The surface covered by this nanobody was built mostly from loops, with a stretch of helix along one side. It offered several acidic side chains, lysines and histidines, nonpolar patches of proline and methionine, and two helical glycines. The target was an Activator of Hsp90 ATPase homologue 1/2-like C-terminal domain-containing protein.

Target sequence: MTQPVLIRAAKPETFTVERDYDHPVSLVFWAFTDLEAKQMWYGGKPKWEVTHHTLDLTVGGWEKWRGRPHGDAPWMTNDGFYLDILPDERIIHQYTMTMDGKLFTVSQQVLEFASKGQGSHIRLTEQILFIDGVDHLEDRISGTQGMLDSLNAHLDTLPEKQK

Starting nanobody: EVQLVESGGGLVQPGGSLRLSCAASGFIFEDYDMSWVRQAPGKGLEWIGRINFYGTAYYNPSLESLVTISRDNSKNTLYLQMNSLRAEDTATYYCARNRYPFSTDIKDLDYWGQGTTVTVSS

The two are predicted to dock like this:
């Protein structure tokens, strides 16, 4: 019996990325959850052109983001909603991504936060559906690692009174 | 103006290795995904792979064991390392810029080099 060939099949994947930060867990959690703080590091690089970023940190609330990496690129969105928020411990949200208005990602992500000595530990676990083969697991892992490294660099620049 | 100039092609024996380079100018190289494409004589274009601006590559599965794509953003240079070359790897090799992040579709490559020819022959 021949299996049908699905032209638009979704590809499911799961990945986990972990980082240690030399900053208390409350500061790291704040950096993910305060819109102004998040805007300083989120989106991978400071050179991304971002035209929209709002964040309603409540269960059922939305985070909405629109940007592009350079002036020749199509506009991308990353829009998600929160399923669970435990201060300084855990954030669960689901999100979609589009490019030129076309869906290419459906994901759910768990961020777990823990104290580790004077610093903290983050574990990011994501279950992702790649839609229509636009990007691939390798791209998503490298982008996520870059994002988490940008956060560490940003936290290192903060004045002591921020902490 | 955007320019991409490939180099490093030539004659190589079967089983040999070759490293191609692509010098980029006229745009901010580090902001773009970049691709390698080849065309064997009398054949269509074959996409080899793409490297994102973080330096992570995604390959045509049929070629993944034979090639490595890398970039040096400080030198505005893209590289293609090829190993264990066979006669069927004889082609013109093109460097191209991805207009769309992540794309593996040749139609999304907006600027191309003139190509460098690799001939694999005894």
């Amino acid at each position: 019996m021949t299996q049908p060939v699905l032209i638009r099949a979704a590809k499911p994947e799961t990945f986990t990325v972990e980082r240690d930060y030399d900053h208390p867990v409350s500061l790291v959690f704040w950096a993910f959850t305060d819109l102004e703080a998040k805007q300083m590091w989120y989106g991978g690089k400071p050179k991304w052109e971002v035209t929209h970023h709002t964040l309603d940190l409540t269960v059922g609330g939305w985070e909405k983001w629109r940007g592009r990496p350079h002036g020749d690129a199509p506009w991308m969105t990353n829009d998600g909603f929160y399923l669970d928020i435990l201060p300084d411990e855990r954030i669960i949200h689901q999100y979609t991504m589009t490019m030129d208005g076309k869906l290419f990602t459906v994901s759910q992500q768990v961020l777990e936060f823990a104290s580790k000595g004077q610093g903290s530990h983050i574990r990011l676990t994501e279950q992702i559906l790649f839609i229509d083969g636009v990007d691939h697991l390798e791209d998503r892992i490298s982008g996520t690692q870059g994002m988490l490294d940008s956060l560490n660099a940003h936290l290192d620049t903060l004045p002591e009174k921020q902490k | 103006e955007v320019q991409l100039v490939e180099s490093g092609g030539g004659l190589v024996q079967p089983g040999g290795s070759l490293r191609l380079s692509c010098a980029a100018s006229g745009f901010i190289f580090e902001d773009y995904d970049m691709s390698w494409v080849r065309q064997a004589p009398g054949k269509g274009l074959e996409w080899i792979g793409r490297i994102n601006f973080y330096g992570t590559a995604y390959y045509n599965p049929s070629l993944e064991s034979l090639v490595t794509i890398s970039r040096d953003n400080s030198k505005n240079t893209l590289y293609l390392q090829m190993n264990s070359l066979r006669a069927e790897d004889t082609a013109t090799y093109y460097c191209a810029r991805n207009r769309y992040p992540f794309s593996t579709d040749i139609k999304d490559l907006d600027y191309w080099g003139q190509g460098t020819t690799v001939t694999v022959s005894s």

All structures, and the effect of every mutation, were inferred by computation rather than measured. Residues are numbered sequentially along each chain, not by an antibody scheme.

Of the binder's three recognition loops, CDR1 initially met target Lys47, His70 and Asp72. CDR2 lay mainly against the target helix around Asp139 and Ser142, while CDR3 reached from target Asp72 and Pro74 across Met99 to Asp139. Each round mutated the best design so far.

Round 1 tried Glu30→Leu + Asn52→Thr. Binder Glu30, in CDR1, had formed a salt bridge with target Lys47, and Asn52, in CDR2, had hydrogen-bonded to target Asp139 and Ser142. Predicted binding was greatly reduced. The variant could not be placed reliably on the target. Leucine cannot form a salt bridge and threonine has a shorter polar reach than asparagine, so either change could have been responsible.

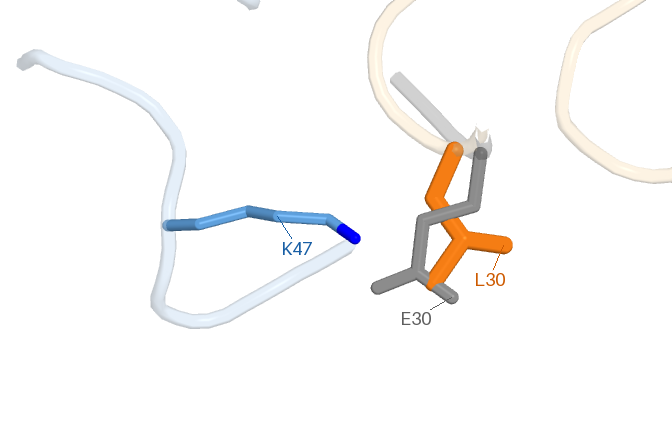
Glu30→Leu laid onto the earlier pose near target Lys47, with the old side chain gray, the new one orange and target residues blue. Only one of the repeated predictions is pictured each time, with dashes for its possible hydrogen bonds; the text counts only contacts that most of the models share.

Round 2 made Tyr58→Lys in CDR2, where the tyrosine had rested against target His136 and hydrogen-bonded to it. Predicted binding was essentially unchanged, and the mutation was not kept. Lysine still lay against the histidine but exchanged the hydrogen bond for a salt bridge with target Glu138, perhaps a roughly even trade.

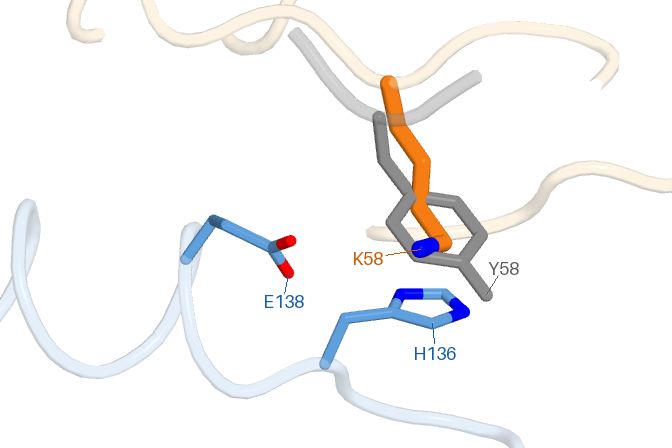
Tyr58→Lys beside target His136 and Glu138.

Round 3 tested Arg99→Lys in CDR3, at a residue that only grazed target His70, Asp72, Ala73 and Pro74. The swap was predicted to be harmless but offered no gain, so the starting design stood. Lysine skimmed the same loop, and keeping the charge at so loose a contact probably altered little.

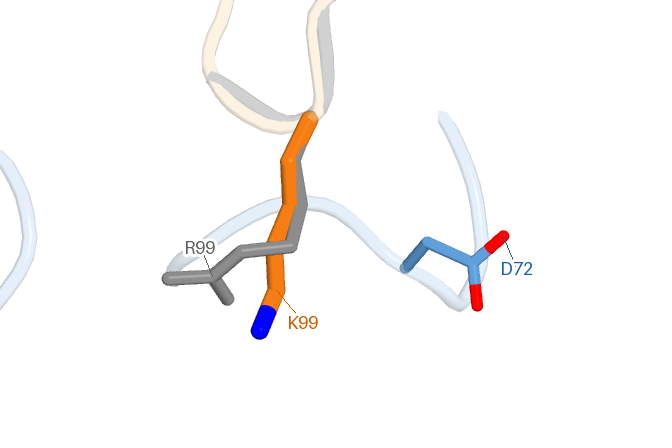
Arg99→Lys near target Asp72.

Round 4 combined Arg50→Tyr + Tyr54→His + Arg99→Ile. In CDR2, Arg50 had made a salt bridge with target Asp139, and Tyr54 had covered target Ser142, Gly143 and Gly146; binder Arg99 was peripheral. The variant ranked lower. Tyr50 packed against and hydrogen-bonded to target His136 and Asp139, His54 retained only the serine contact, and Ile99 remained peripheral. Losing the charge pair or uncovering the glycines may have outweighed the new bonds.

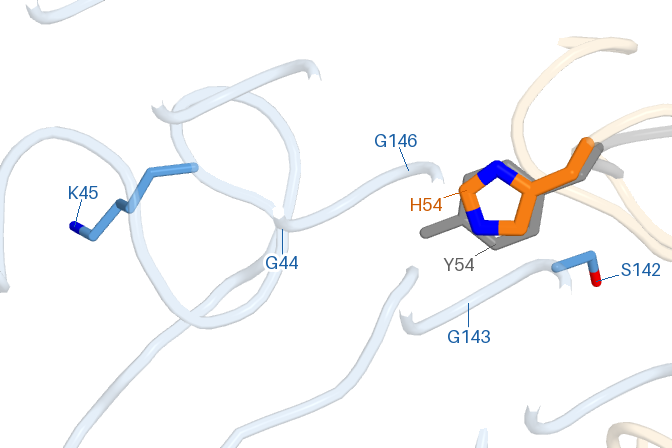
Tyr54→His with target Lys45, Ser142, Gly143 and Gly146.

Round 5 introduced Tyr32→His + Pro101→Val. Tyr32, in CDR1, had leaned on target His70 and hydrogen-bonded to Asp72, while Pro101, in CDR3, had nestled among target Pro69, Pro74 and Met99. The pair was expected to reduce affinity sharply. No dependable model of the complex emerged. Histidine may have fallen short of the aspartate, or CDR3 may have needed proline's rigidity.

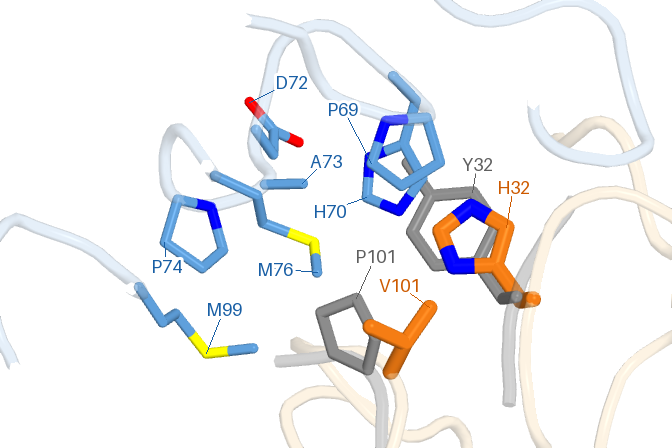
Pro101→Val and Tyr32→His among target Pro69, His70, Asp72, Pro74 and Met99.

Round 6 changed all three loops with Asp31→Gly + Phe53→His + Phe102→Asn. Binder Asp31 had paired with target Lys47, Phe53 had touched target Lys45, and Phe102 had lain against target Met99, Val134, Asp135 and Asp139. This set ranked far lower. Its placement was too uncertain to read contacts from. Replacing a broadly packed ring with a small amide at position 102 was one plausible cost, inseparable from the other two changes.

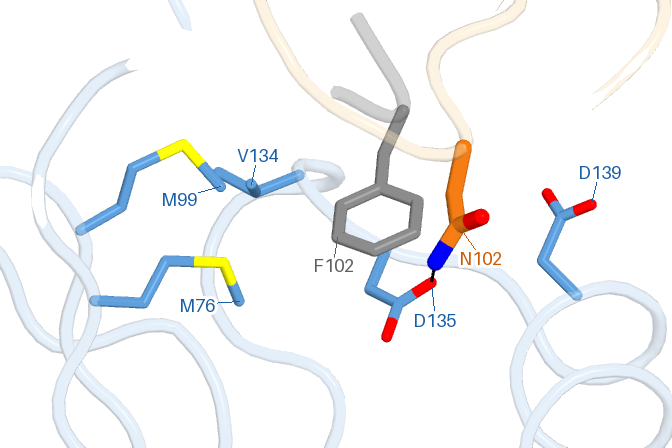
Phe102→Asn with target Met99, Val134, Asp135 and Asp139.

Round 7 tried Phe53→Asp alone, replacing the CDR2 ring that had rested on target Lys45. It was predicted to weaken binding. Aspartate gave up that contact and formed a salt bridge with target Lys47. A surface charge pair competes with water, and this one apparently did not repay the lost nonpolar packing.

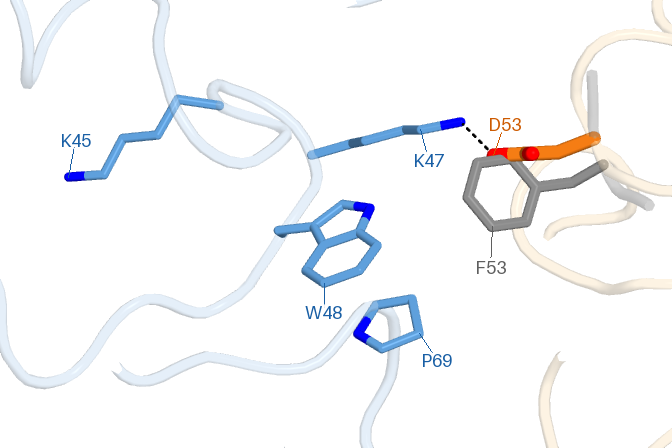
Phe53→Asp near target Lys45, Lys47, Trp48 and Pro69.

Round 8 made Tyr54→Trp, where the tyrosine had lain over Ser142, Gly143 and Gly146 of the target helix. Predicted binding was improved, and this became the best design so far. Tryptophan packed against the serine and Gly143. Elsewhere, binder Phe53 reached target Pro69, Thr56 hydrogen-bonded to target Ser142, and Pro101 met target Ala73. Glycine leaves the helix backbone exposed, so a broad, flat ring may have seated well there and helped the other contacts settle.

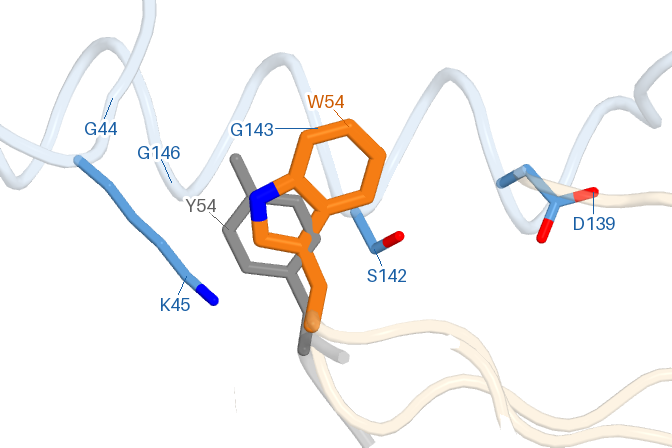
Tyr54→Trp with target Asp139, Ser142, Gly143 and Gly146.

Round 9 added Ile28→Thr + Phe53→Met + Arg99→Trp. In the Trp54 design, CDR1 Ile28 had no persistent partner, Phe53 touched target Trp48 and Pro69, and Arg99 lay against target Asp72 and hydrogen-bonded to its backbone. The combination was expected to enhance affinity, and all three mutations were carried forward. Thr28 remained free, Met53 only brushed target Trp48, and Trp99 rested on target Asp72. Binder Tyr100 gained packing against target Asp100, while Phe102 lost target Met99. These contacts did not clearly explain the gain, and no single mutation could be credited.

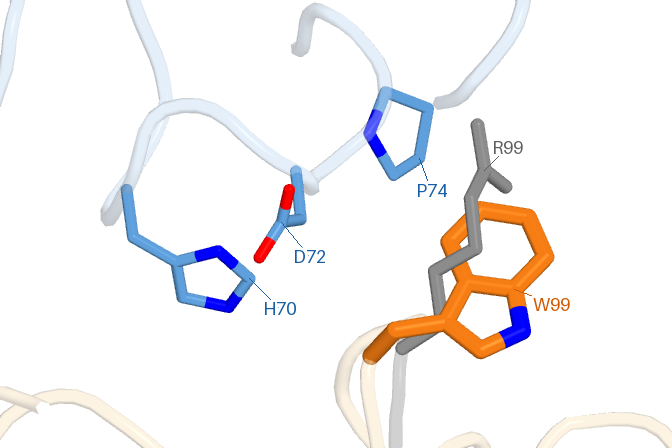
Arg99→Trp beside target His70, Asp72 and Pro74.

Round 10 tested Asp31→Trp + Arg50→Gln + Tyr58→Gln. By then binder Asp31 merely skirted target Lys47, Pro69 and His70, while Arg50 still paired with target Asp139 and Tyr58 leaned on target His136. The set was predicted to be very harmful. Trp31 packed against target Lys47 and His70, and Gln58 hydrogen-bonded to target His136 and Asp139, but Gln50 scarcely reached that aspartate. The lost salt bridge was a likely cost, though the other mutations may have contributed.

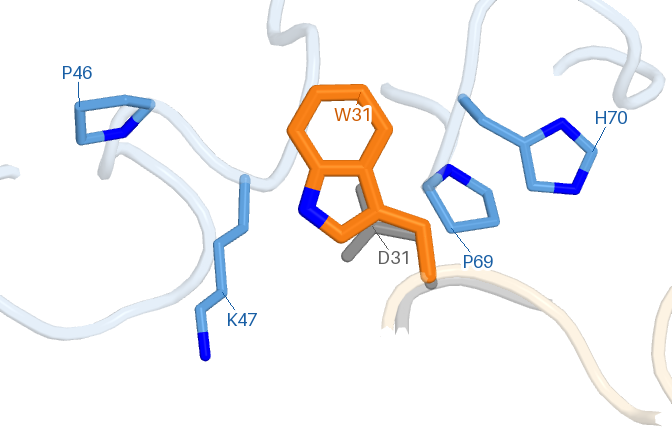
Asp31→Trp with target Pro46, Lys47, Pro69 and His70.

Round 11 combined Tyr32→Trp + Asn52→Thr + Tyr100→His. Binder Tyr32 had hydrogen-bonded to target His70 and Asp72, and Asn52 to target Asp139 and Ser142; Tyr100, in CDR3, had covered target Pro74, Met99 and Asp100. Predicted binding fell steeply. No trustworthy arrangement of the two proteins was found. Asn52→Thr had also appeared in round 1, which made it suspect, but disturbing either tyrosine could have mattered as much.

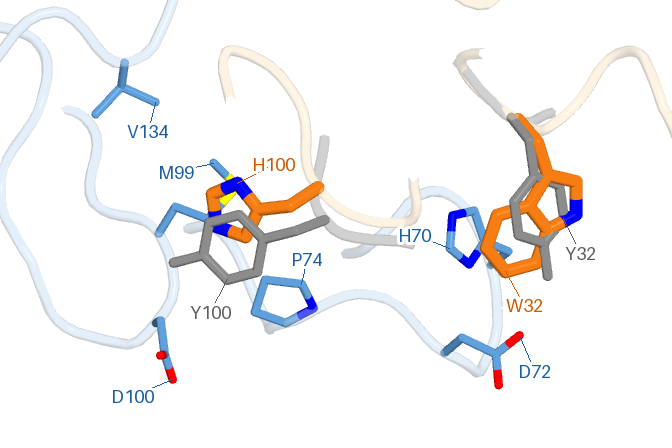
Tyr100→His and Tyr32→Trp laid onto the earlier pose near target His70, Asp72, Pro74, Met99 and Asp100.

Round 12 altered CDR2 with Trp54→Ala + Thr56→Lys + Tyr58→Gln. Trp54 had covered target Ser142 and Gly143, Thr56 had touched target Glu138 and hydrogen-bonded to Ser142, and Tyr58 had met target His136. The variant ranked far below the best design so far. Its position on the target was unresolved. Removing two rings and a hydrogen-bonding hydroxyl together probably stripped away much of the loop's support along the helix.

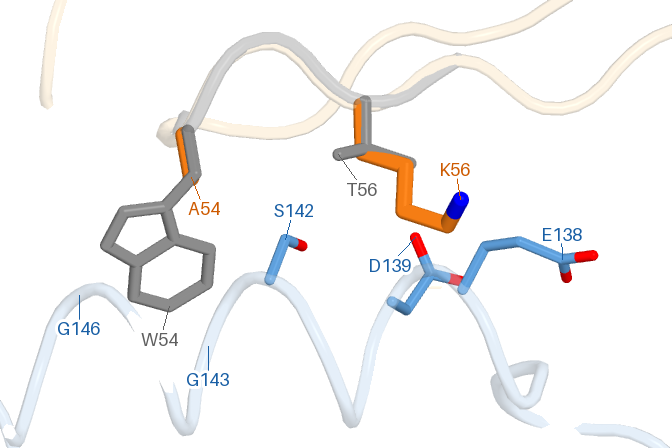
Trp54→Ala and Thr56→Lys laid onto the earlier pose near target Glu138, Ser142 and Gly143.

Round 13 made the single mutation Tyr32→Leu, at the binder ring that packed against target His70 and hydrogen-bonded to both it and Asp72. This was predicted to weaken binding greatly. Leucine still touched the histidine but made neither hydrogen bond. In CDR3, Arg97 also lost its salt bridge with target Asp72, and Pro101 its contact with target Ala73. The tyrosine thus seemed to organize a polar network that hydrophobic bulk alone could not maintain.

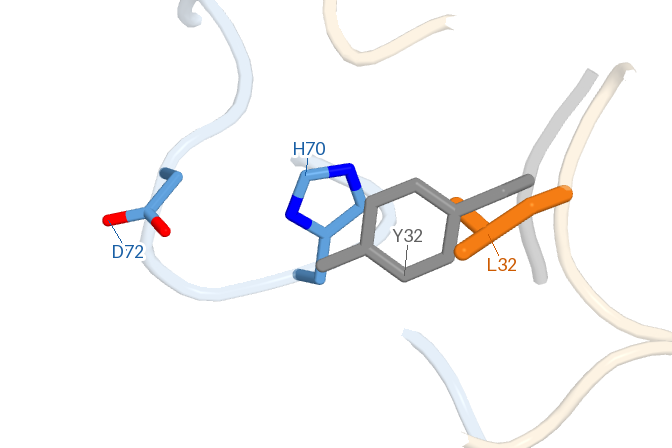
Tyr32→Leu beside target His70 and Asp72.

Round 14 tried Glu30→Asp + Asp31→Val in CDR1. Glu30 had held a salt bridge with target Lys47, whereas Asp31 had only glancing contact with target Lys47, Pro69 and His70. The pair was predicted to strengthen binding, and both mutations were kept. Asp30 preserved the salt bridge, and Val31 packed against all three target residues. One acid may have sufficed for the lysine, leaving the neighboring site better filled by a compact nonpolar group, although neither mutation was tested alone.

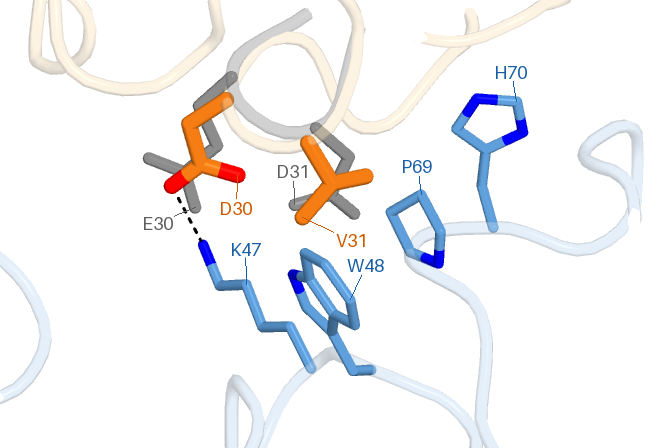
Asp31→Val and Glu30→Asp with target Lys47, Trp48, Pro69 and His70.

Round 15 introduced Arg50→Tyr + Asn52→His. Both binder residues had engaged target Asp139, the arginine by a salt bridge and the asparagine by a hydrogen bond, with another to target Ser142. Expected affinity was much reduced. Tyr50 made no lasting contact, and His52 hardly met the aspartate. Hydrogen bonds from binder Tyr32 to target Asp72 and from binder Thr56 to target Ser142 also disappeared. New backbone hydrogen bonds involving binder Trp54 and Trp99 apparently could not compensate.

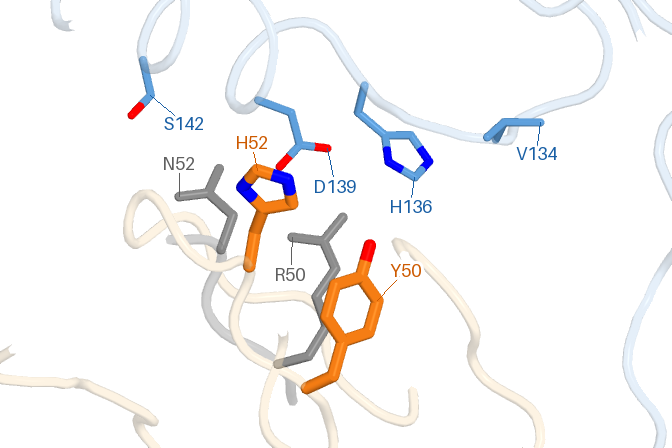
Asn52→His and Arg50→Tyr near target Val134, His136, Asp139 and Ser142.

Round 16 tested Thr28→Asp + Arg50→Asn + Trp99→Ile. Binder Thr28 had brushed target Lys47, Arg50 had paired with target Asp139, and Trp99 had rested on target Asp72. The variant ranked lower and was set aside. Neither Asp28 nor Asn50 held a steady contact, while Ile99 still packed against target Asp72. Binder Tyr58 picked up a hydrogen bond to target Asp139, but, as in round 4, a neutral partner may have been a poor substitute for arginine.

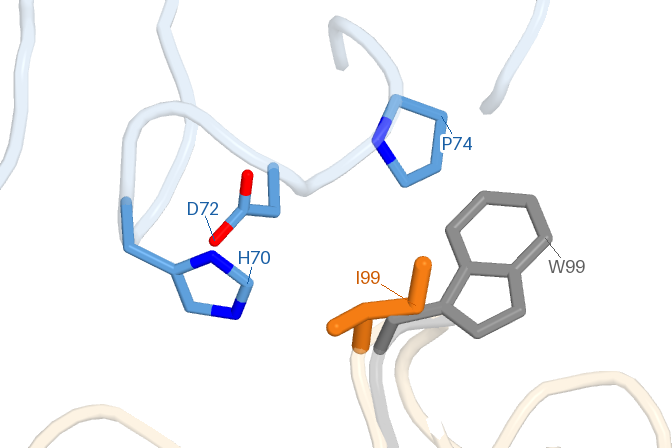
Trp99→Ile beside target His70, Asp72 and Pro74.

The best design overall came from round 14 and carried Ile28→Thr + Glu30→Asp + Asp31→Val + Phe53→Met + Tyr54→Trp + Arg99→Trp. It ranked far higher than the starting nanobody, and its interface was predicted with confidence.

Final sequence: EVQLVESGGGLVQPGGSLRLSCAASGFTFDVYDMSWVRQAPGKGLEWIGRINMWGTAYYNPSLESLVTISRDNSKNTLYLQMNSLRAEDTATYYCARNWYPFSTDIKDLDYWGQGTTVTVSS

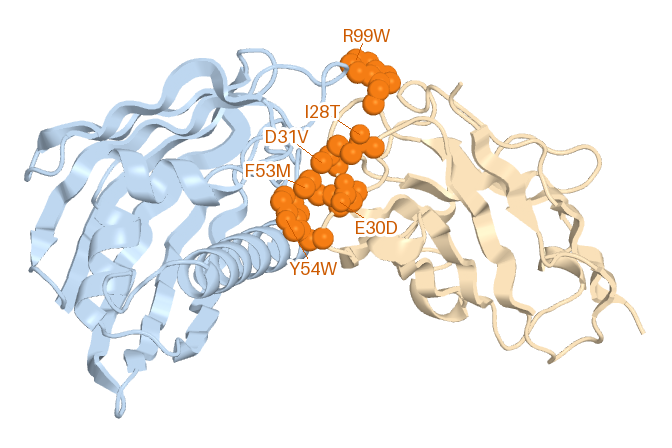
The whole final complex, with the target pale blue, the binder pale orange and the side chains that differ from the start as orange spheres.

The predictions favored a binder that met each of two target aspartates with an arginine and a hydrogen-bonding partner: binder Arg50 and Asn52 for Asp139, and binder Arg97 and Tyr32 for Asp72. The evidence was most direct for Tyr32. Every variant replacing Arg50 or Asn52 ranked lower, but each held other mutations, and Arg97 was never varied.

Around these anchors, the predictions favored a broad aromatic ring at binder position 54 against the target helix, an acid at 30 for target Lys47, and probably a small hydrophobic residue at 31. Binder Tyr100, Pro101 and Phe102 covered the target patch around Pro74, Met99 and Val134. Methionine at binder position 53 and tryptophan at 99 were favored only as part of a group, and position 58 tolerated lysine. The predictions argued against aspartate at 53 and leucine at 32 and, less directly, against shrinking the ring at 54, replacing binder residues 100 to 102, or trading the charge of Arg50 for neutral hydrogen bonds.